The binder covers a largely helical face of a bacterial carrier domain-containing protein, where an exposed tryptophan and several aliphatic side chains lie among charged residues and neighboring loops. It is a 122-residue nanobody. Every structure and binding effect here is a computed prediction; nothing has been measured.

Target sequence: MAISSETENRVLRVIAANVAEIMPNVDASAVSIDGRLADYGCNSIDRADIVWKTLEDLQLEIPVVEFSGVSDIRGLTELLCRHLEAR

Starting nanobody: QVQLQESGGGLVQPGGSLRLSCAASGFTFSDSPMSWVRQAPGEGREWVSYINSDGSRKYYARSVKGRFTIARDNVKNTLYLLMDSLKSDDTAVYYCARVRFEDLLDGAYEHWGQGTQVTVSS

In silico complex, binder last:
């Protein structure tokens, strides 16, 4: 699967913006694709809120089972990019 | 053990409305974010809507935003989906699900019920 860097950058920007919106002490610029949401102080409720807000912002409908095995922001970004590019 | 029981589905004409309910037991409902997902014939299960534990945050898939409303009653341990302006594309089995993201995206969703069939046909 080929994922363009433009799509990857778009998705990461949306994820980072949502982290910063839900976690007021986190700057969006500090969010790394190689990080985990827990690294930014997100508890399980914060993480669910961030993921679902991101799905809404990107207008994605993803089978729930596909989130299994995704363990970091890079994995989330790649999953979302695959669905955006499959439209 | 966790139990989820969906109800309220049925056959409805386009433009019609339905209210789905999900009775929950076996866990602390008021501490759990919840979701509705649906599965059309030959498709995987896709998210429809999400509500956080106290109901202060609600999110919707693009295909249903503005037409569906998610709600919860933490006294009765019940999740709802109010569906208006139904279209044929909404035909699916609808499931309620307990949302679990214990690690970032270690994706272990827990349980869903048997589902309730919604059929929208002219």
């Amino acid at each position: 699967m080929a994922i363009s860097s433009e799509t990857e950058n778009r998705v990461l920007r949306v994820i980072a913006a949502n982290v910063a919106e839900i976690m007021p002490n986190v700057d969006a610029s500090a969010v790394s694709i190689d990080g985990r949401l827990a690294d930014y102080g997100c508890n399980s409720i914060d993480r669910a809120d961030i993921v679902w807000k991101t799905l809404e912002d990107l207008q994605l409908e993803i089978p729930v089972v596909e989130f299994s095995g995704v363990s970091d922001i890079r994995g989330l970004t790649e999953l979302l990019c695959r669905h955006l590019e499959a439209r | 053990q966790v139990q989820l029981q969906e109800s309220g589905g049925g056959l409805v004409q386009p433009g019609g409305s339905l209210r789905l309910s999900c009775a929950a037991s076996g866990f602390t409902f008021s501490d759990s974010p919840m979701s509705w997902v649906r599965q059309a014939p030959g498709e995987g299960r896709e998210w429809v809507s999400y509500i956080n534990s106290d109901g202060s945050r609600k999110y919707y898939a693009r295909s249903v935003k503005g037409r569906f409303t998610i709600a919860r009653d933490n006294v009765k341990n019940t999740l709802y989906l109010l569906m208006d302006s139904l279209k044929s594309d909404d035909t699916a089995v609808y499931y309620c699900a307990r949302v679990r993201f214990e690690d970032l995206l270690d994706g272990a969703y827990e349980h869903w019920g048997q589902g309730t069939q919604v059929t929208v046909s002219s």

Numbering runs sequentially along each chain, without an antibody scheme. Each design edits the parent sequence, meaning the best one so far.

## Design 1: R57Q and G107E

For R57Q with G107E, predicted binding is lower. In the parent sequence, R57 in CDR2 rests against target I22 and D49, while G107 in CDR3 has no steady contact. The variant cannot be placed reliably on the target, so neither edit can be singled out, and both are dropped.

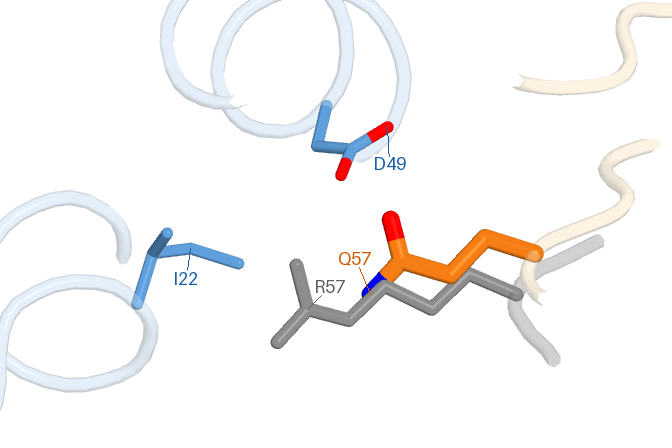
R57Q beside target I22 and D49, with the old side chain gray, the new one orange and target residues blue. Throughout, dashed lines are the polar contacts of just the one model drawn; the text follows the consensus of the predictions, so the two can differ.

## Design 2: Y50T and F101V

With Y50T and F101V, the modelled hold on the target loosens. Y50 in CDR2 lies against target A48, D49 and W52 and hydrogen-bonds to D49. F101 in CDR3 also meets target A48 and W52, and its backbone bonds to target R47. No reliable pose emerges, but the shorter, beta-branched replacements may leave this patch underfilled.

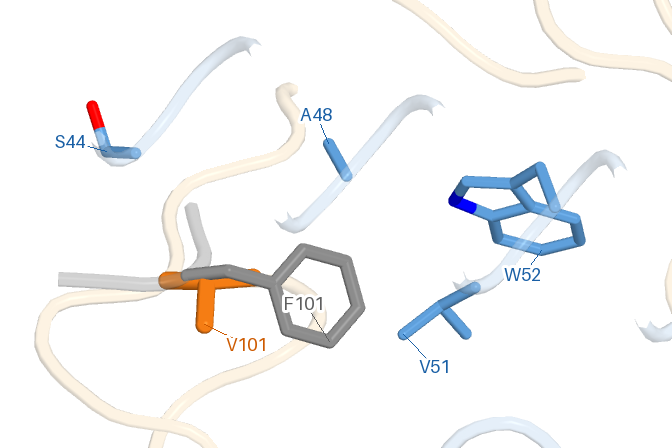
F101V laid onto the earlier pose, near target S44, A48, V51 and W52.

## Design 3: Y50K

The prediction for Y50K is worse binding. Lysine could in principle pair with target D49, yet no convincing complex appears. A charge probably cannot replace both the tyrosine's hydrogen bond and its ring packing against target A48 and W52.

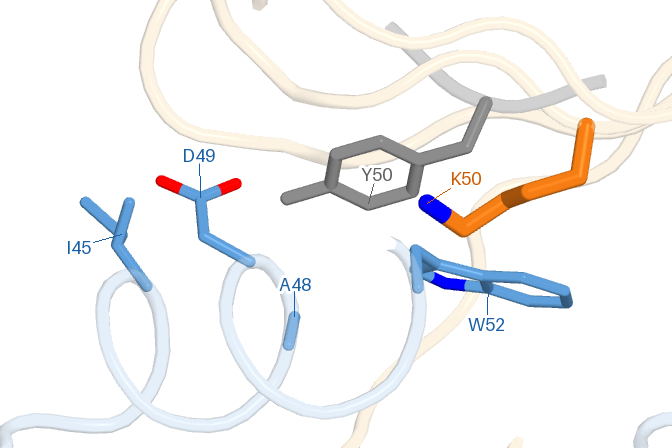
Y50K near target I45, A48, D49 and W52.

## Design 4: L104I

With L104I, the variant is predicted to roughly match the parent sequence. This CDR3 position keeps its contacts with target L37, S71 and D72 and adds I73, while binder V99 reaches target W52. The extra packing brings no clear benefit, so leucine stays.

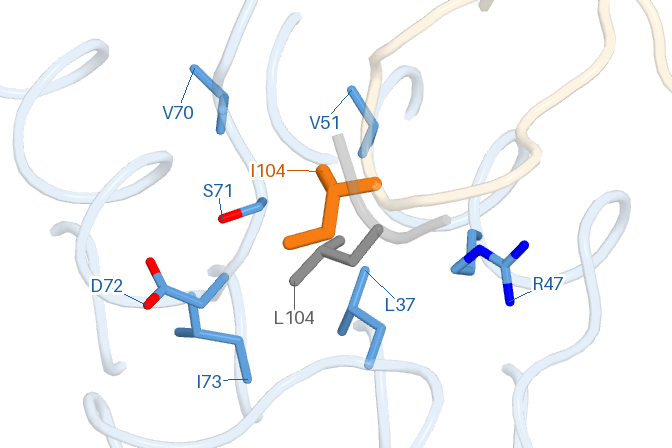
L104I among target L37, S71, D72 and I73.

## Design 5: Y50N

Y50N is expected to weaken binding. Asparagine can form hydrogen bonds, but it is probably too short to reach target D49 as tyrosine does, and it offers target W52 no ring. Its own contacts are uncertain.

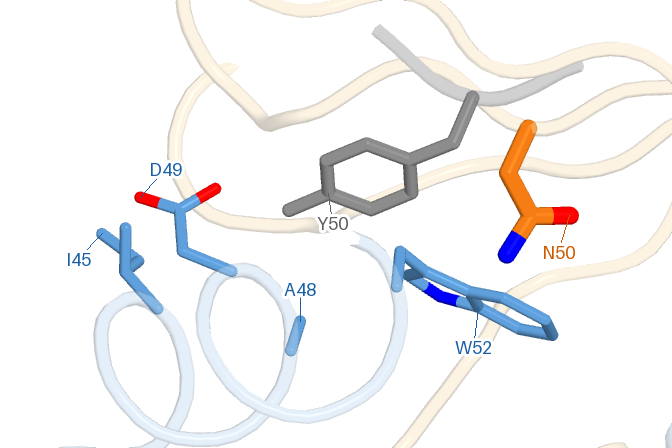
Y50N near target I45, A48, D49 and W52.

## Design 6: R57Q and D106R

The R57Q and D106R variant is predicted to be affinity-lowering. D106 in CDR3 only grazes target G69 and V70, and the variant has no dependable pose. Both pairs containing R57Q fare worse, which suggests the arginine matters beside target I22 and D49, though neither pair isolates it.

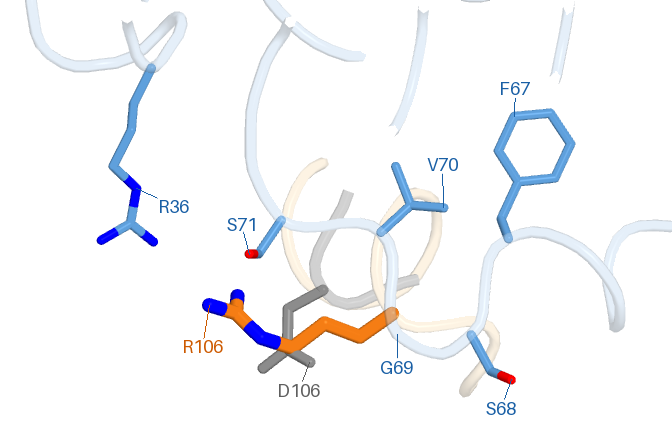
D106R near target F67, S68, G69, V70 and S71.

## Design 7: D103N and L104R

For D103N with L104R, predicted binding is higher. In CDR3, position 103 shifts from brushing target R47 to brushing S71. Position 104 gives up its packing on target L37, S71 and D72 and just grazes G69. Meanwhile, binder V99 and Y109 both gain contact with target W52.

The loop may settle better around that tryptophan, although V99 gains the same contact under L104I without benefit. A more positive loop may also suit this acidic target. The edited residues' own contacts do not explain the result, and both edits enter the parent sequence together.

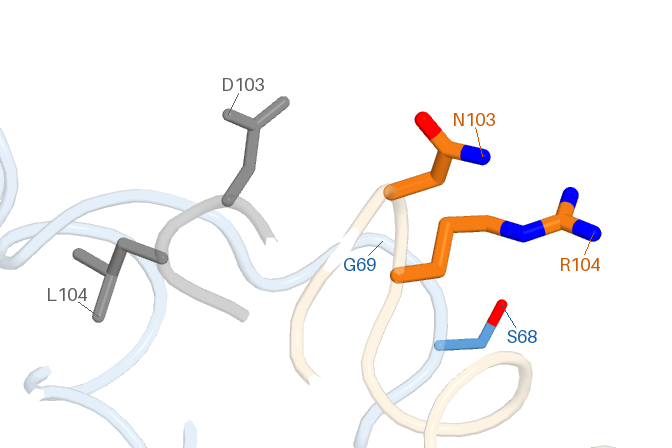
L104R and D103N near target S68 and G69, with the old binder laid onto the new pose.

## Design 8: P33R and F101W

With P33R and F101W, the predicted hold loosens sharply. P33 in CDR1 sits against target I45 and A48, and F101 now nestles among target R47, A48, V51 and W52. Two larger side chains could crowd the same helix, but there is no trustworthy pose to confirm it.

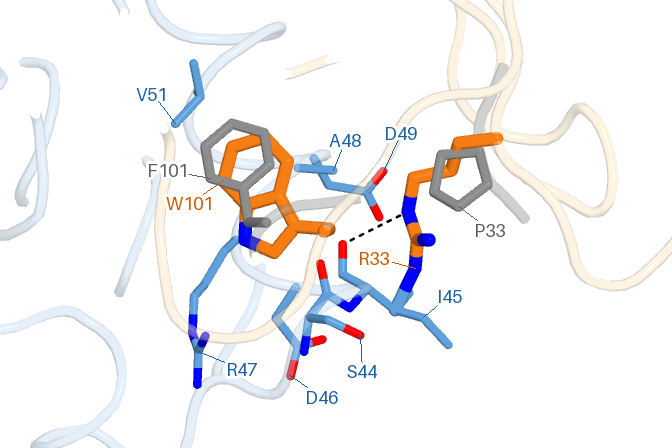
F101W and P33R along target I45, R47, A48 and V51.

## Design 9: F101W

For F101W alone, the computed call is worse binding. The new contacts are unresolved, but an indole may be too bulky for the space between target R47, A48, V51 and W52. The larger drop in the preceding pair suggests that P33R does additional harm.

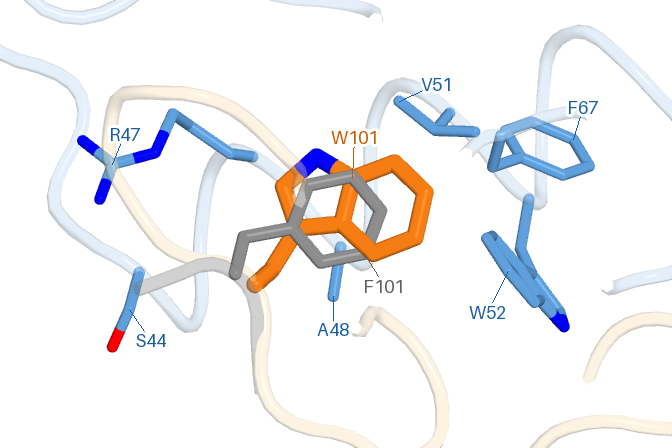
F101W among target R47, A48, V51 and W52.

## Design 10: R57W

If R57W goes in, the parent sequence is predicted to remain the better binder. R57 now forms a salt bridge with target E21 and leans on D49. Tryptophan yields no reliable placement, plausibly because this acidic patch favors a flexible, positive side chain.

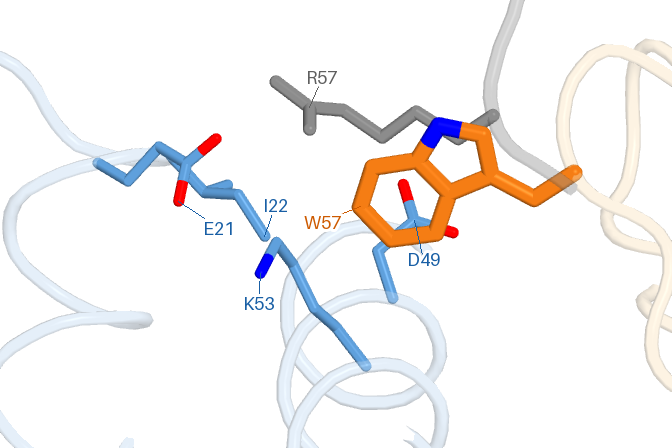
R57W near target E21, I22, D49 and K53.

## Design 11: Y50L

Y50L is expected to weaken binding greatly. In the current parent sequence, Y50 hydrogen-bonds to both the side chain and the backbone of target D49. A leucine side chain can make neither bond, so hydrophobicity alone seems insufficient, although the variant's pose is uncertain.

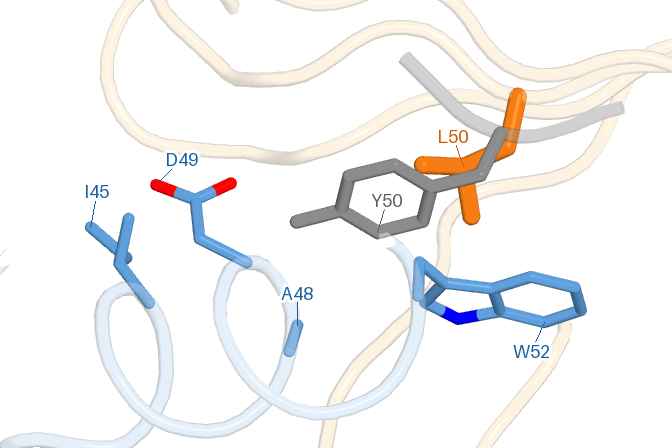
Y50L near target I45, A48, D49 and W52.

## Design 12: F101R and Y109E

The F101R and Y109E variant is modelled as affinity-lowering. Position 101 trades its packing and its backbone bond to target R47 for a backbone bond to target S44. In CDR3, Y109 covers target W52 and V64, whereas glutamate only skims V64.

Binder V99 also leaves target W52, R57 loses its bridge to target E21, and Y50 loses its bond to the target D49 backbone. New packing of binder K65 on target E56 and binder D106 on target F67 does not compensate. Charges probably suit this nonpolar patch poorly, though the two edits cannot be separated.

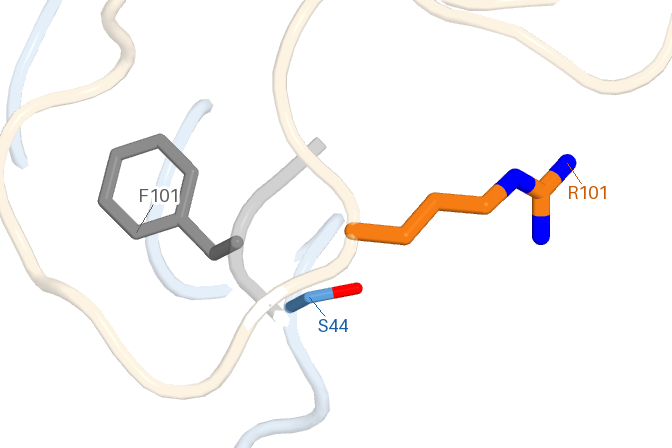
F101R beside target S44, with the old binder laid onto the new pose.

## Design 13: Y59W

For Y59W, predicted binding is far lower. Y59 in CDR2 lies along target W52, K53 and E56. The larger ring system may not fit against that helix, but without a credible pose this remains a guess.

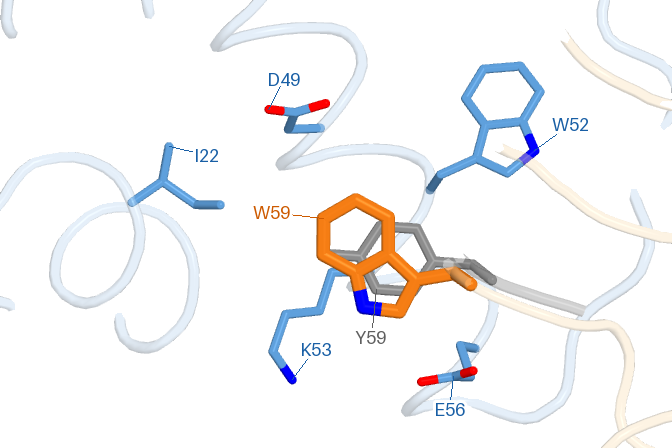
Y59W near target D49, W52, K53 and E56.

## Design 14: Y50N

With Y50N, now alongside N103 and R104, the modelled hold loosens. Again no pose is dependable. The altered CDR3 apparently cannot make up for losing the tyrosine's contacts with target A48, D49 and W52.

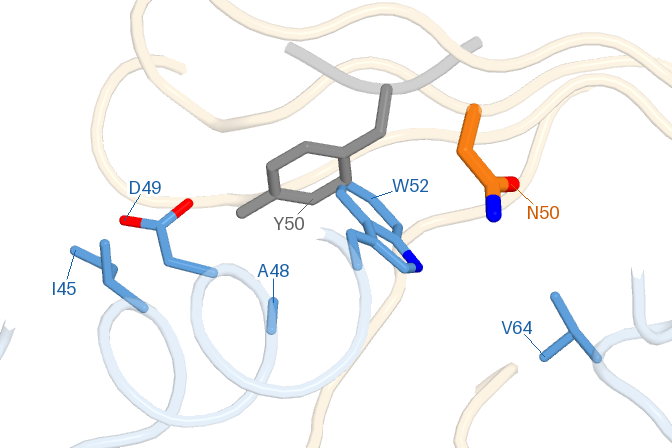
Y50N near target A48, D49, W52 and V64.

## Design 15: F101H

The prediction for F101H is worse binding. Histidine keeps a flat ring but is smaller and more polar, which probably suits target A48, V51 and W52 less well. Its placement cannot be established.

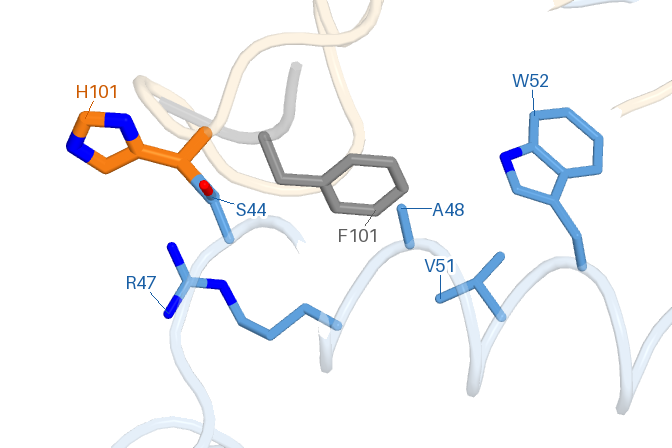
F101H among target S44, R47, A48, V51 and W52.

## Design 16: Y50H

If Y50H is made, the parent sequence is expected to stay the stronger binder. Histidine offers both a ring and hydrogen bonding, yet gives no settled pose. It may lack the reach to bond with target D49 while covering W52.

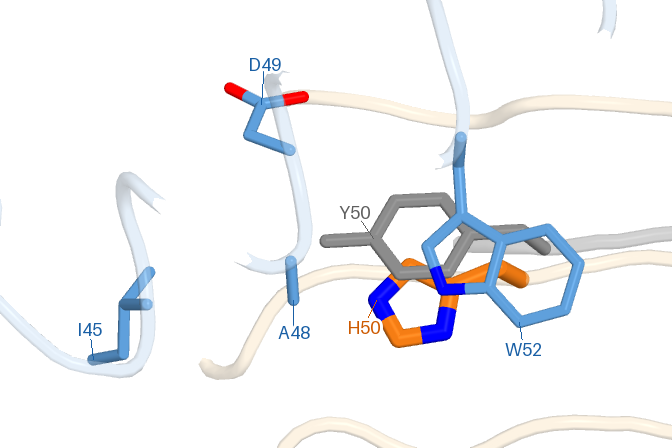
Y50H near target I45, A48, D49 and W52.

## Design 17: S53P

S53P is expected to improve binding greatly. Serine in CDR2 hardly reaches target I45, whereas proline packs against it. Nearby, binder R57 gains contact with target I22 and a salt bridge to target D49. Proline supplies a small nonpolar surface and restricts the backbone, so it may also hold the loop in a shape that positions R57 well. The edit joins the parent sequence.

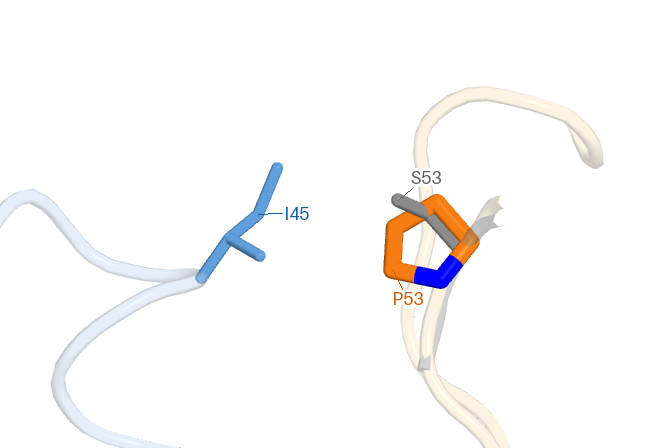
S53P beside target I45.

## Design 18: F101M

F101M is predicted to be affinity-enhancing. Methionine keeps the phenylalanine's contacts with target S44, R47, A48, V51 and W52, including the backbone bond to R47, so the contacts alone do not explain the gain. A flexible hydrophobic chain may simply fit this space better than a rigid ring. The edit is kept.

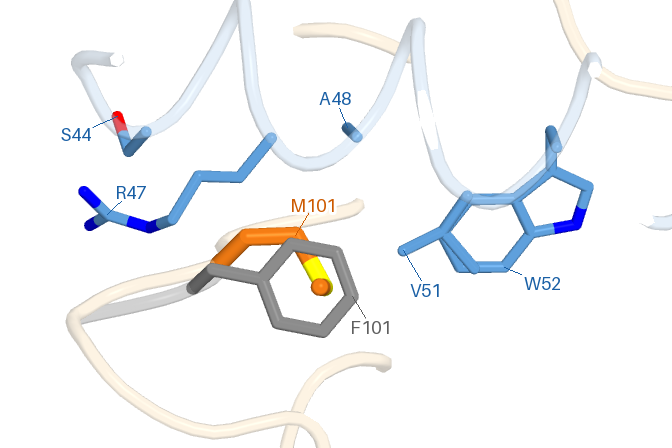
F101M among target S44, R47, A48, V51 and W52.

## What this target wants

The best design carries S53P, F101M, D103N and L104R. It has a confidently modelled interface and is predicted to bind far better than the start.

Final nanobody: QVQLQESGGGLVQPGGSLRLSCAASGFTFSDSPMSWVRQAPGEGREWVSYINPDGSRKYYARSVKGRFTIARDNVKNTLYLLMDSLKSDDTAVYYCARVRMENRLDGAYEHWGQGTQVTVSS

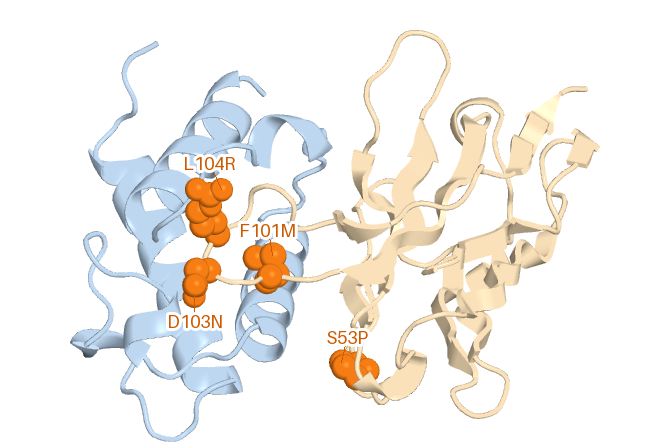
The final complex, with the target pale blue, the binder pale orange and side chains that differ from the start as orange spheres.

The predictions favor close packing around target W52, supplied by binder W47, Y50, Y59, V99, M101 and Y109. Position 50 prefers tyrosine to every replacement tried, probably because it combines ring packing with hydrogen bonds to target D49. Position 101 favors a medium-sized hydrophobic side chain, with methionine ahead of phenylalanine. Proline at 53 suits target I45, and arginine at 57 suits target E21 and D49. N103 and R104 are supported only as a pair.

The framework also makes contacts, though no edit tests them: binder R45 pairs backbones with target V64, S63 bonds to target E61, and K65 bridges to target E56.

The predictions argue against tryptophan at binder positions 57, 59 or 101, against replacing Y50, and against putting polar or charged side chains into the nonpolar patch beside target W52.